The target is a DUF4258 domain-containing protein from Clostridia, or possibly one domain of it.

Target sequence: MKLRFTAHAEKQLIERKLDKKLVGETVCNPERIIPQGQDVLIYQKVYKETGKEYLLRVAVKLSGDSHVVLTAYKTSKIKKYGGDKS

Starting nanobody, numbered sequentially along the chain: QVQLQESGGGLVQPGGSLRLSCAASGSTSTINPMGWYRQAPGKQRELVAAIAKGGRTFYADSVKGRFTISRDNAKNTVYLQMNSLKPEDTAVYYCTAIDKTDLTFYWGQGTQVTVSS

Structure prediction before any mutation:
């Protein structure tokens, strides 16, 4: 089953100028996976752009055997979400 | 194509231990990460543990300190050492893997773990 995106998530990626390739990289090579509620996992990884760090957070719902991206966003609040120390 | 084969499930008393194995076969060179989910009757499937090829691990809070995930990259096999088992650990345990090149998720058929006196 390939990773799918909701229509809402697709719209958010365009609005937030987030590359699906970066979302895929975060899901496959996360620095943390955080359960959120019953059926949602947050995959997250720190990235650097133009000398600044940000945390990409990707919310993925497990629906039966399907993994569906609900939303993705960048945040500078890395410590708030337990950002990776490497 | 990737196939996942679980083994090691069974019946065990509370406080006991089991070791689950999951062997990946087929086109496994791009698989990362691998992990375990579990599903108890009437409940949703939940992440138990995951491990990347580099060895970074992730655990659900309910199993931290009791379960240990490990990986043998040469054998494409992931292990879940389950210690101090409790009745609430009773579930079908599913192995999972992700192919990073096309983001395909794979599931095993599951192995039953029953913790009962």

All structures here, and all judgments of whether a mutation strengthens, weakens or maintains binding, come from computation rather than measurement.

The first mutant, D102→N/L103→F/T104→I, alters a stretch of the nanobody's CDR3. D102 grazes target K2, T104 grazes M1 and K2, and L103 rests against target L3 and G24 while forming a main-chain hydrogen bond with L3. Predicted affinity decreases sharply, and the starting sequence remains the working design. The mutant cannot be placed reliably on the target. Phenylalanine may be too bulky for the leucine's site, but the three effects cannot be separated.

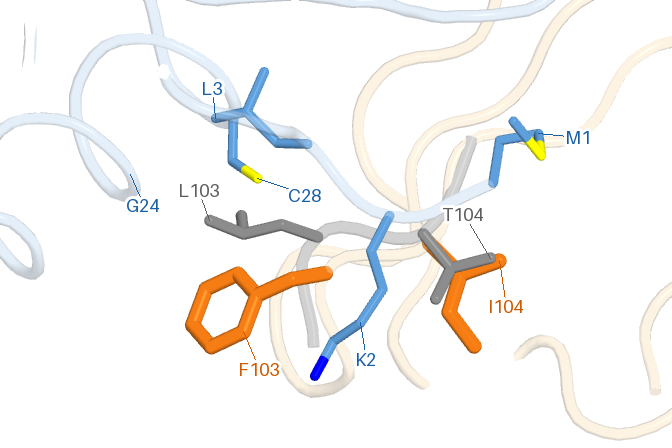
L103→F and T104→I overlaid on the earlier pose near target M1, K2, L3 and G24, with old side chains gray, new ones orange and target residues blue. Each close-up shows one of several predicted models, with close polar atoms joined by dashes; only those that persist from model to model count as bonds in the text.

T30→N replaces a CDR1 residue that has no steady contact with the target. Predicted affinity is essentially unchanged, and the mutation is not retained. The asparagine finds no lasting partner either. Nearby, binder N32 loses its hydrogen bond to target N29, which suggests that this bond contributes little.

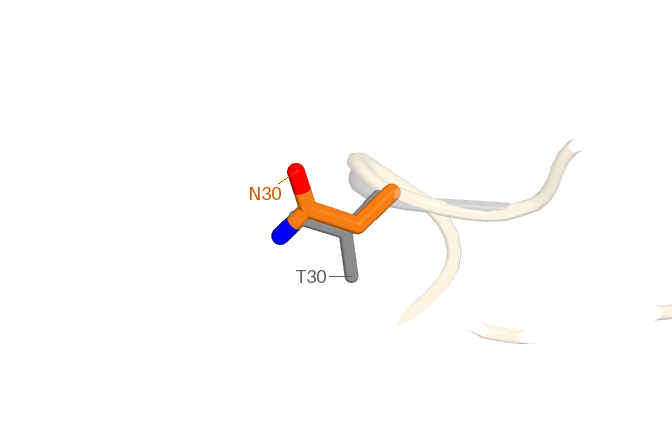
T30→N, with no target residue near enough to be drawn.

In CDR2, F58 lies across target P30, E31, R32 and I33. The mutant F58→V is far inferior by the score and is discarded. Its binding mode is uncertain. Valine is hydrophobic but short, and probably cannot cover the surface that the aromatic ring spans.

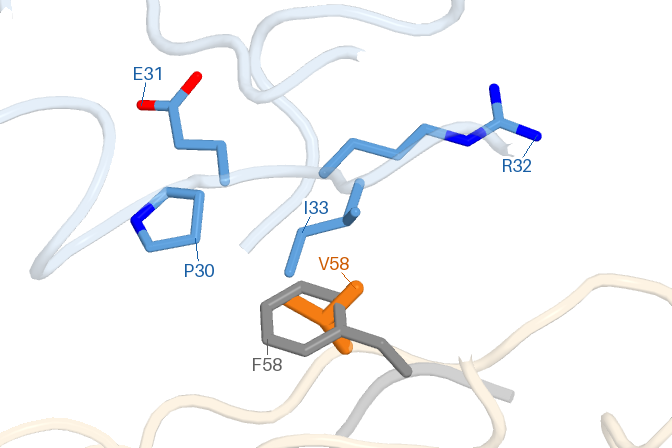
F58→V beside target P30, E31, R32 and I33.

F58→T exchanges the same ring, with its contacts from target P30 to I33, for a small polar side chain. Predicted affinity decreases, so F58 stays. Again no dependable complex emerges. Threonine and valine have similar shapes, so both losses point to a need for a broad side chain; why threonine costs less is unclear.

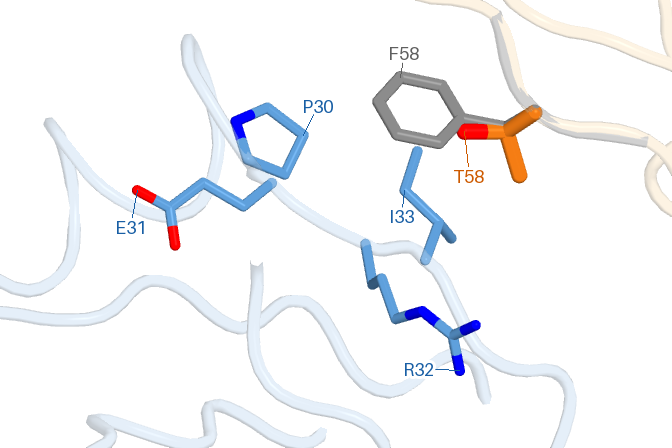
F58→T overlaid on the earlier pose, with target P30 through I33.

D102→W puts a large aromatic residue in place of the CDR3 aspartate that brushes target K2. The mutant is much inferior to the working design by the score and is dropped. It has no well-defined position on the target. Although the original contact is slight, the loop may be unable to accommodate an indole ring.

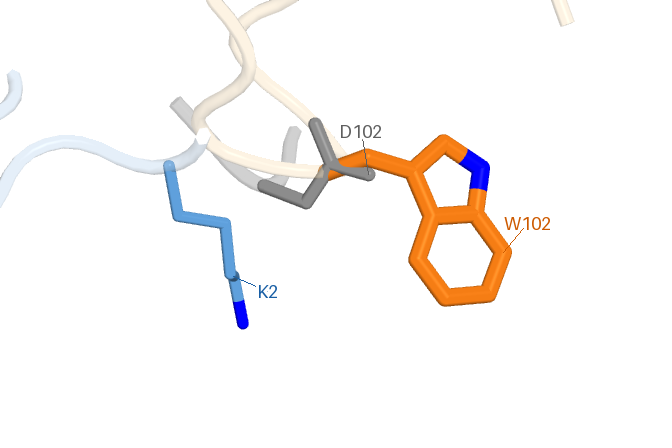
D102→W overlaid on the earlier pose next to target K2.

Binder R56, in CDR2, leans against target E31. With R56→H, predicted affinity decreases steeply, and the arginine is kept. The model leaves the mutant's orientation unresolved. Histidine is shorter and mostly neutral, so it plausibly lacks the reach and charge that suit this acidic neighbor, although no salt bridge to E31 is modelled even for arginine.

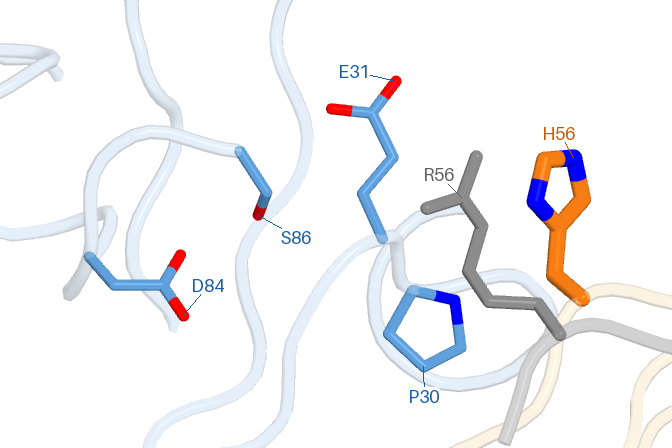
R56→H with target P30, E31, D84 and S86.

A50→G removes a CDR2 methyl group that only skims target I33. A large decrease in predicted affinity follows, and the mutation is rejected. No trustworthy arrangement of the two proteins is found. So marginal a contact hardly explains the loss; glycine may instead loosen the strand that supports CDR2.

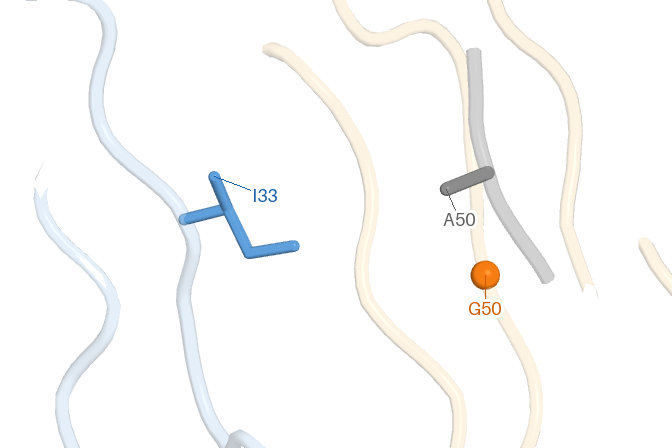
A50→G near target I33.

K100→Y changes a CDR3 lysine that rests on target C28. By the score this mutant is inferior, leaving the working design as it was. Its contacts cannot be assigned with confidence. A rigid ring may fit less easily beside C28 than the flexible lysine chain does.

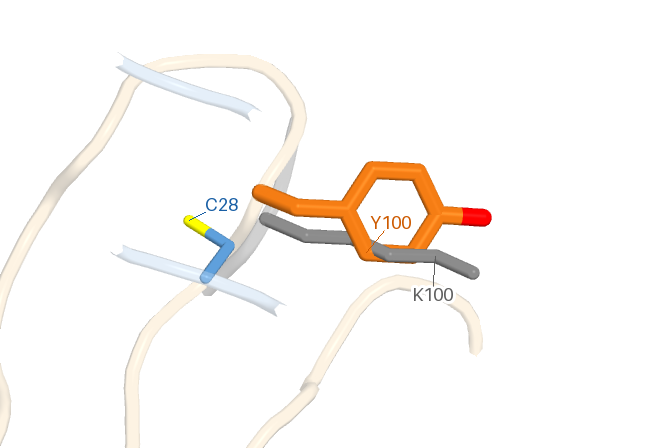
K100→Y beside target C28.

Binder F105, in CDR3, sits against target L3 and H67, and its backbone forms a hydrogen bond with that of M1. F105→D greatly decreases predicted affinity and is not carried forward. The prediction settles on no credible complex. Aspartate removes the ring and brings a charge to a partly hydrophobic site, where shedding water would probably be costly.

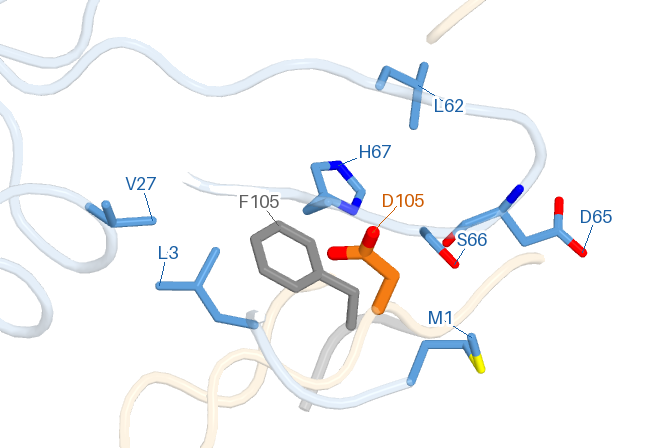
F105→D overlaid on the earlier pose, with target M1, L3, V27 and H67.

A52→T/K100→S/D102→T combines a CDR2 mutation with two in CDR3. Beforehand, A52 has no consistent target contact, K100 touches C28, and D102 grazes K2. The mutant is superior by the score and becomes the working design. T52 now lightly meets target N29 and P30, S100 and T102 keep their predecessors' contacts, and binder N32 loses its hydrogen bond to N29. Compact, neutral side chains may suit these sites, but the contacts change little and no single mutation can be credited.

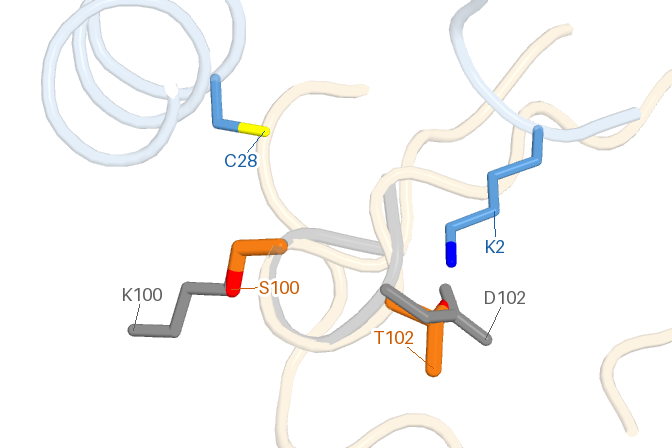
K100→S and D102→T with target C28 and K2.

P33→M/S100→K/F105→D replaces the CDR1 proline and CDR3 serine that both touch target C28, along with the phenylalanine that contacts M1, L3 and H67. Predicted affinity decreases heavily, and none of these mutations is kept. The mutant's placement is unreliable. F105→D was very damaging alone and could account for the result, which therefore says little about methionine at 33 or the return of lysine.

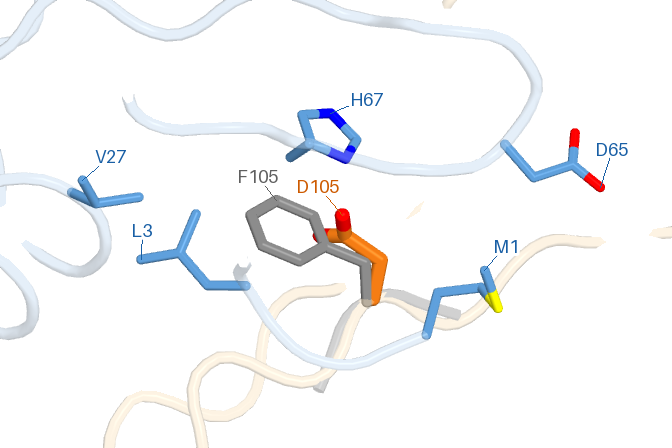
F105→D overlaid on the earlier pose near target M1, L3, V27 and H67.

F105→I substitutes an aliphatic side chain for the ring lying against target L3 and H67. The result is inferior by the score, so phenylalanine remains. I105 preserves the backbone bond to M1 and the H67 contact but no longer reaches L3, and the binder's framework residues R45 and W107 both lose contact with target L62. Hydrophobicity alone seems insufficient: the ring probably fills this site in a way that also seats the neighboring framework.

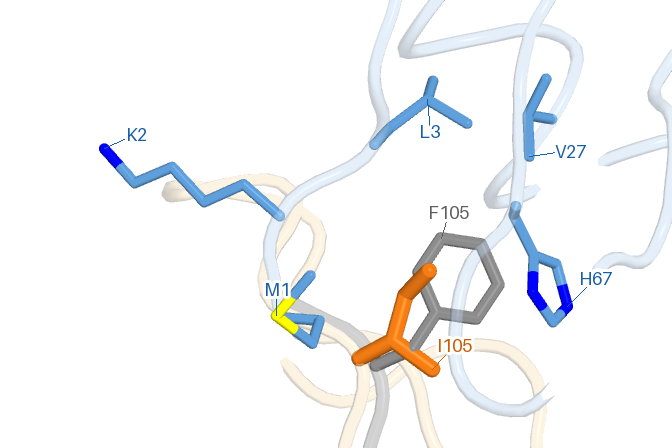
F105→I among target M1, K2, L3, V27 and H67.

In the working design, CDR3 residue I98 brushes target V27 and C28, S100 touches C28, and T104 rests on M1. The mutant I98→Y/S100→Y/T104→G shows a large decrease in predicted affinity and is set aside. How it would bind is unresolved. Two tyrosines may crowd C28, consistent with the earlier result for tyrosine at 100, while glycine may slacken the loop.

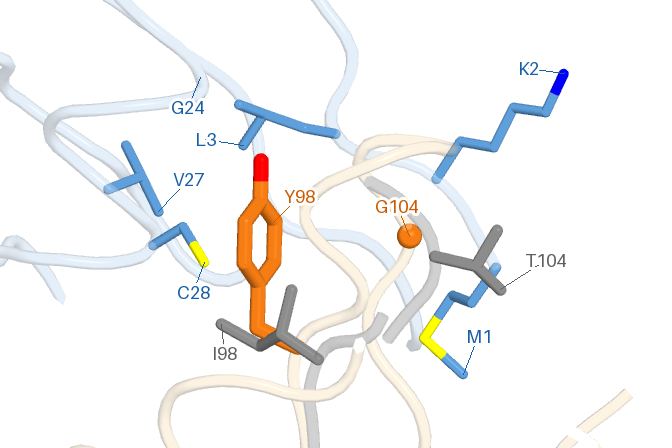
I98→Y and T104→G with target M1, K2, V27 and C28.

P33→L replaces the CDR1 proline that contacts target C28. Predicted affinity increases, and this mutant becomes the working design. L33 lies against both C28 and P30 and forms a backbone hydrogen bond with C28. In addition, binder N32 gains contact with target N29, and F105 with V27. Proline has no amide hydrogen to donate, so leucine probably helps both by supplying a donor and by extending the nonpolar contact.

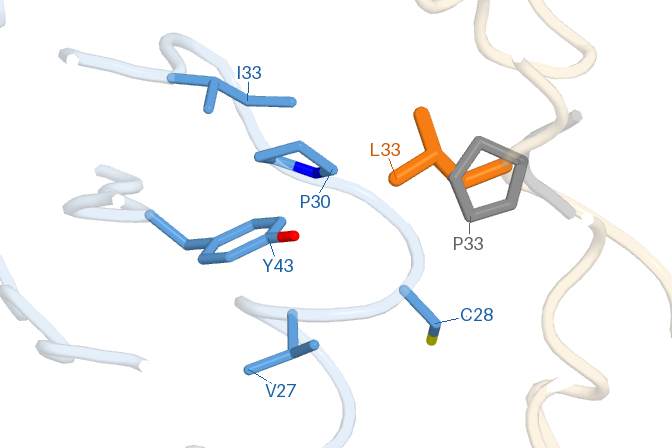
P33→L with target V27, C28, P30, I33 and Y43.

I98→M/L103→D/T104→I alters CDR3, where I98 now rests on target C28, L103 on L3 and G24, and T104 on M1. The mutant is equivalent by the score, and the working design stands. M98 reaches V27 as well as C28, I104 meets K2 instead of M1, and D103 keeps only the backbone bond to L3. Binder S100 also loses its contact with C28, and F105 with L3. Gains at 98 or 104 may offset these losses, so aspartate at 103 cannot be assumed harmless.

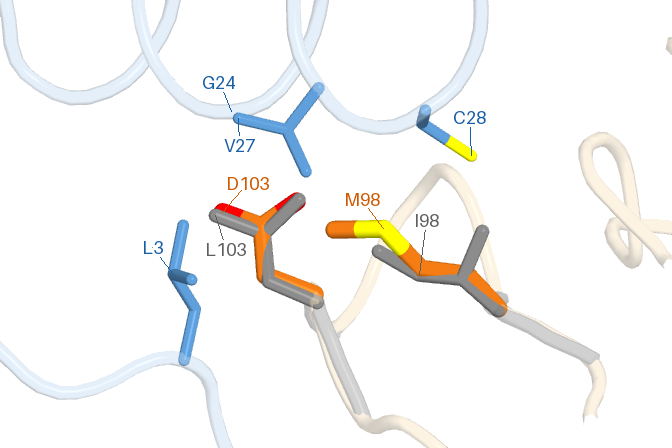
L103→D and I98→M near target L3, G24, V27 and C28.

N32→A shortens the CDR1 residue that lies against target N29. This mutant is superior by the score and is adopted as the working design. A32 contacts C28 instead. The asparagine had already lost its hydrogen bond to N29, so a small nonpolar group probably suits the site better than an amide without that partner.

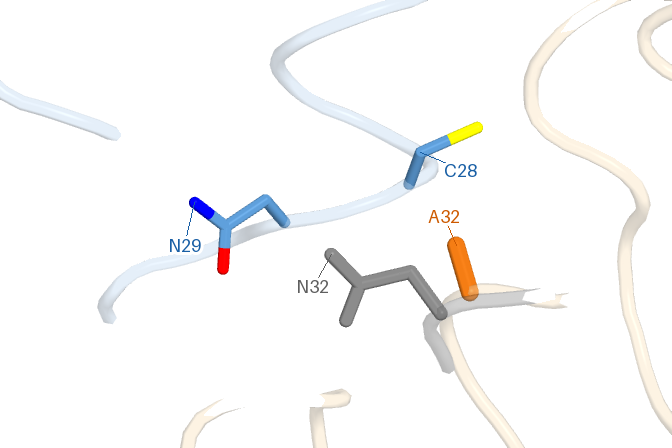
N32→A beside target C28 and N29.

L103→S changes only the CDR3 leucine that covers target L3 and G24. Predicted affinity decreases, and leucine is retained. Like aspartate before it, serine maintains the main-chain bond to L3 but loses the side-chain contacts. With no accompanying mutations, this result suggests that the leucine's hydrophobic packing contributes beyond the backbone pairing.

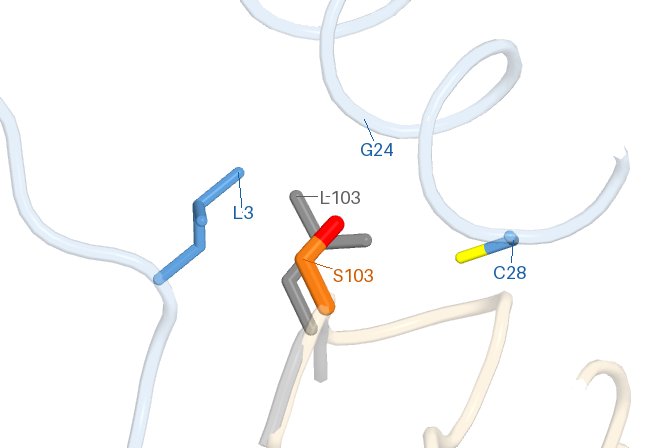
L103→S with target L3, G24 and C28.

T52→F enlarges the CDR2 residue that by now sits against target P30. The mutant is far inferior by the score and is not kept. F52 contacts C28 and P30, binder L47 gains contact with target I33, and R56 forms a hydrogen bond to the P30 backbone. However, A32 loses C28, and L33 loses both its backbone bond to C28 and its contact with P30. The ring appears to displace CDR1, trading away interactions worth more than those it adds.

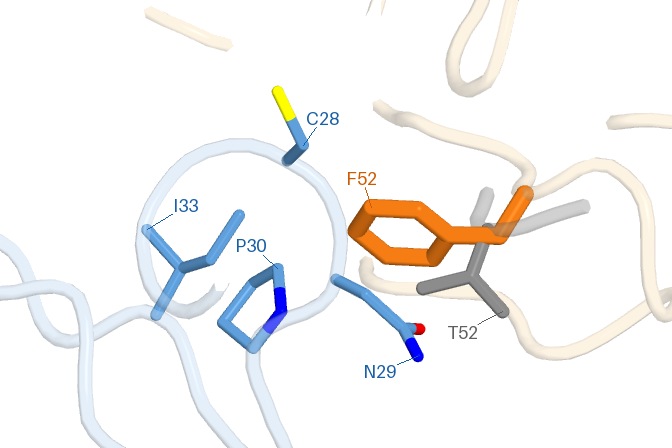
T52→F among target C28, N29, P30 and I33.

The best design overall carries N32→A/P33→L/A52→T/K100→S/D102→T. It is far superior to the starting nanobody by the score, and its interface is predicted with confidence.

Final sequence: QVQLQESGGGLVQPGGSLRLSCAASGSTSTIALMGWYRQAPGKQRELVAAITKGGRTFYADSVKGRFTISRDNAKNTVYLQMNSLKPEDTAVYYCTAIDSTTLTFYWGQGTQVTVSS

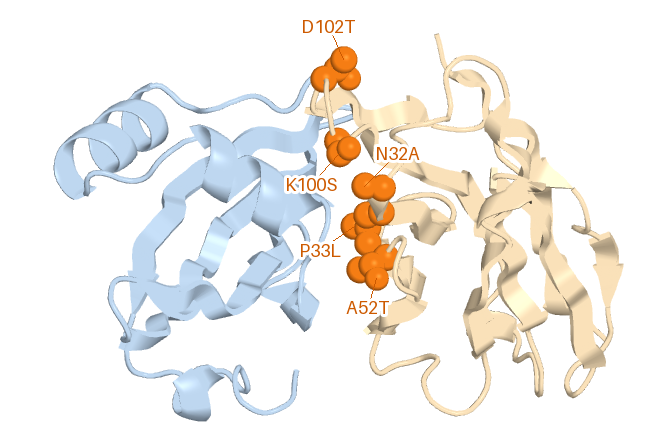
The final complex, with the target pale blue, the binder pale orange and the side chains that differ from the start shown as orange spheres.

Around target C28 and P30, the predictions favor a close fit of modestly sized side chains. Binder position 32 suits alanine, and 33 suits leucine, which offers both nonpolar surface and a backbone able to bond with C28. I98, S100 and T52 complete this patch, although S100 and T52 were introduced only together with T102. Alongside, the predictions favor the broad ring of F58 over target P30 to I33, the long, basic R56 by E31, and alanine over glycine at 50.

At the target's N-terminus, they favor CDR3 backbone pairing with M1 and L3, supported by leucine at 103 against L3 and G24 and phenylalanine at 105 against L3, V27 and H67. The framework supplies the remainder, although it was never varied: Y37, R45 and W107 meet target L62, L47 meets L41, R45 forms a salt bridge with D65, and W107 touches H67 and bonds to the D65 backbone.

The predictions disfavor aromatic bulk at binder positions 52, 100 and 102, smaller residues at 58 and 105, a charge at 105, and a small polar residue alone at 103. Added contacts appear worthwhile only when they leave the backbone hydrogen bonds and the packing around them intact.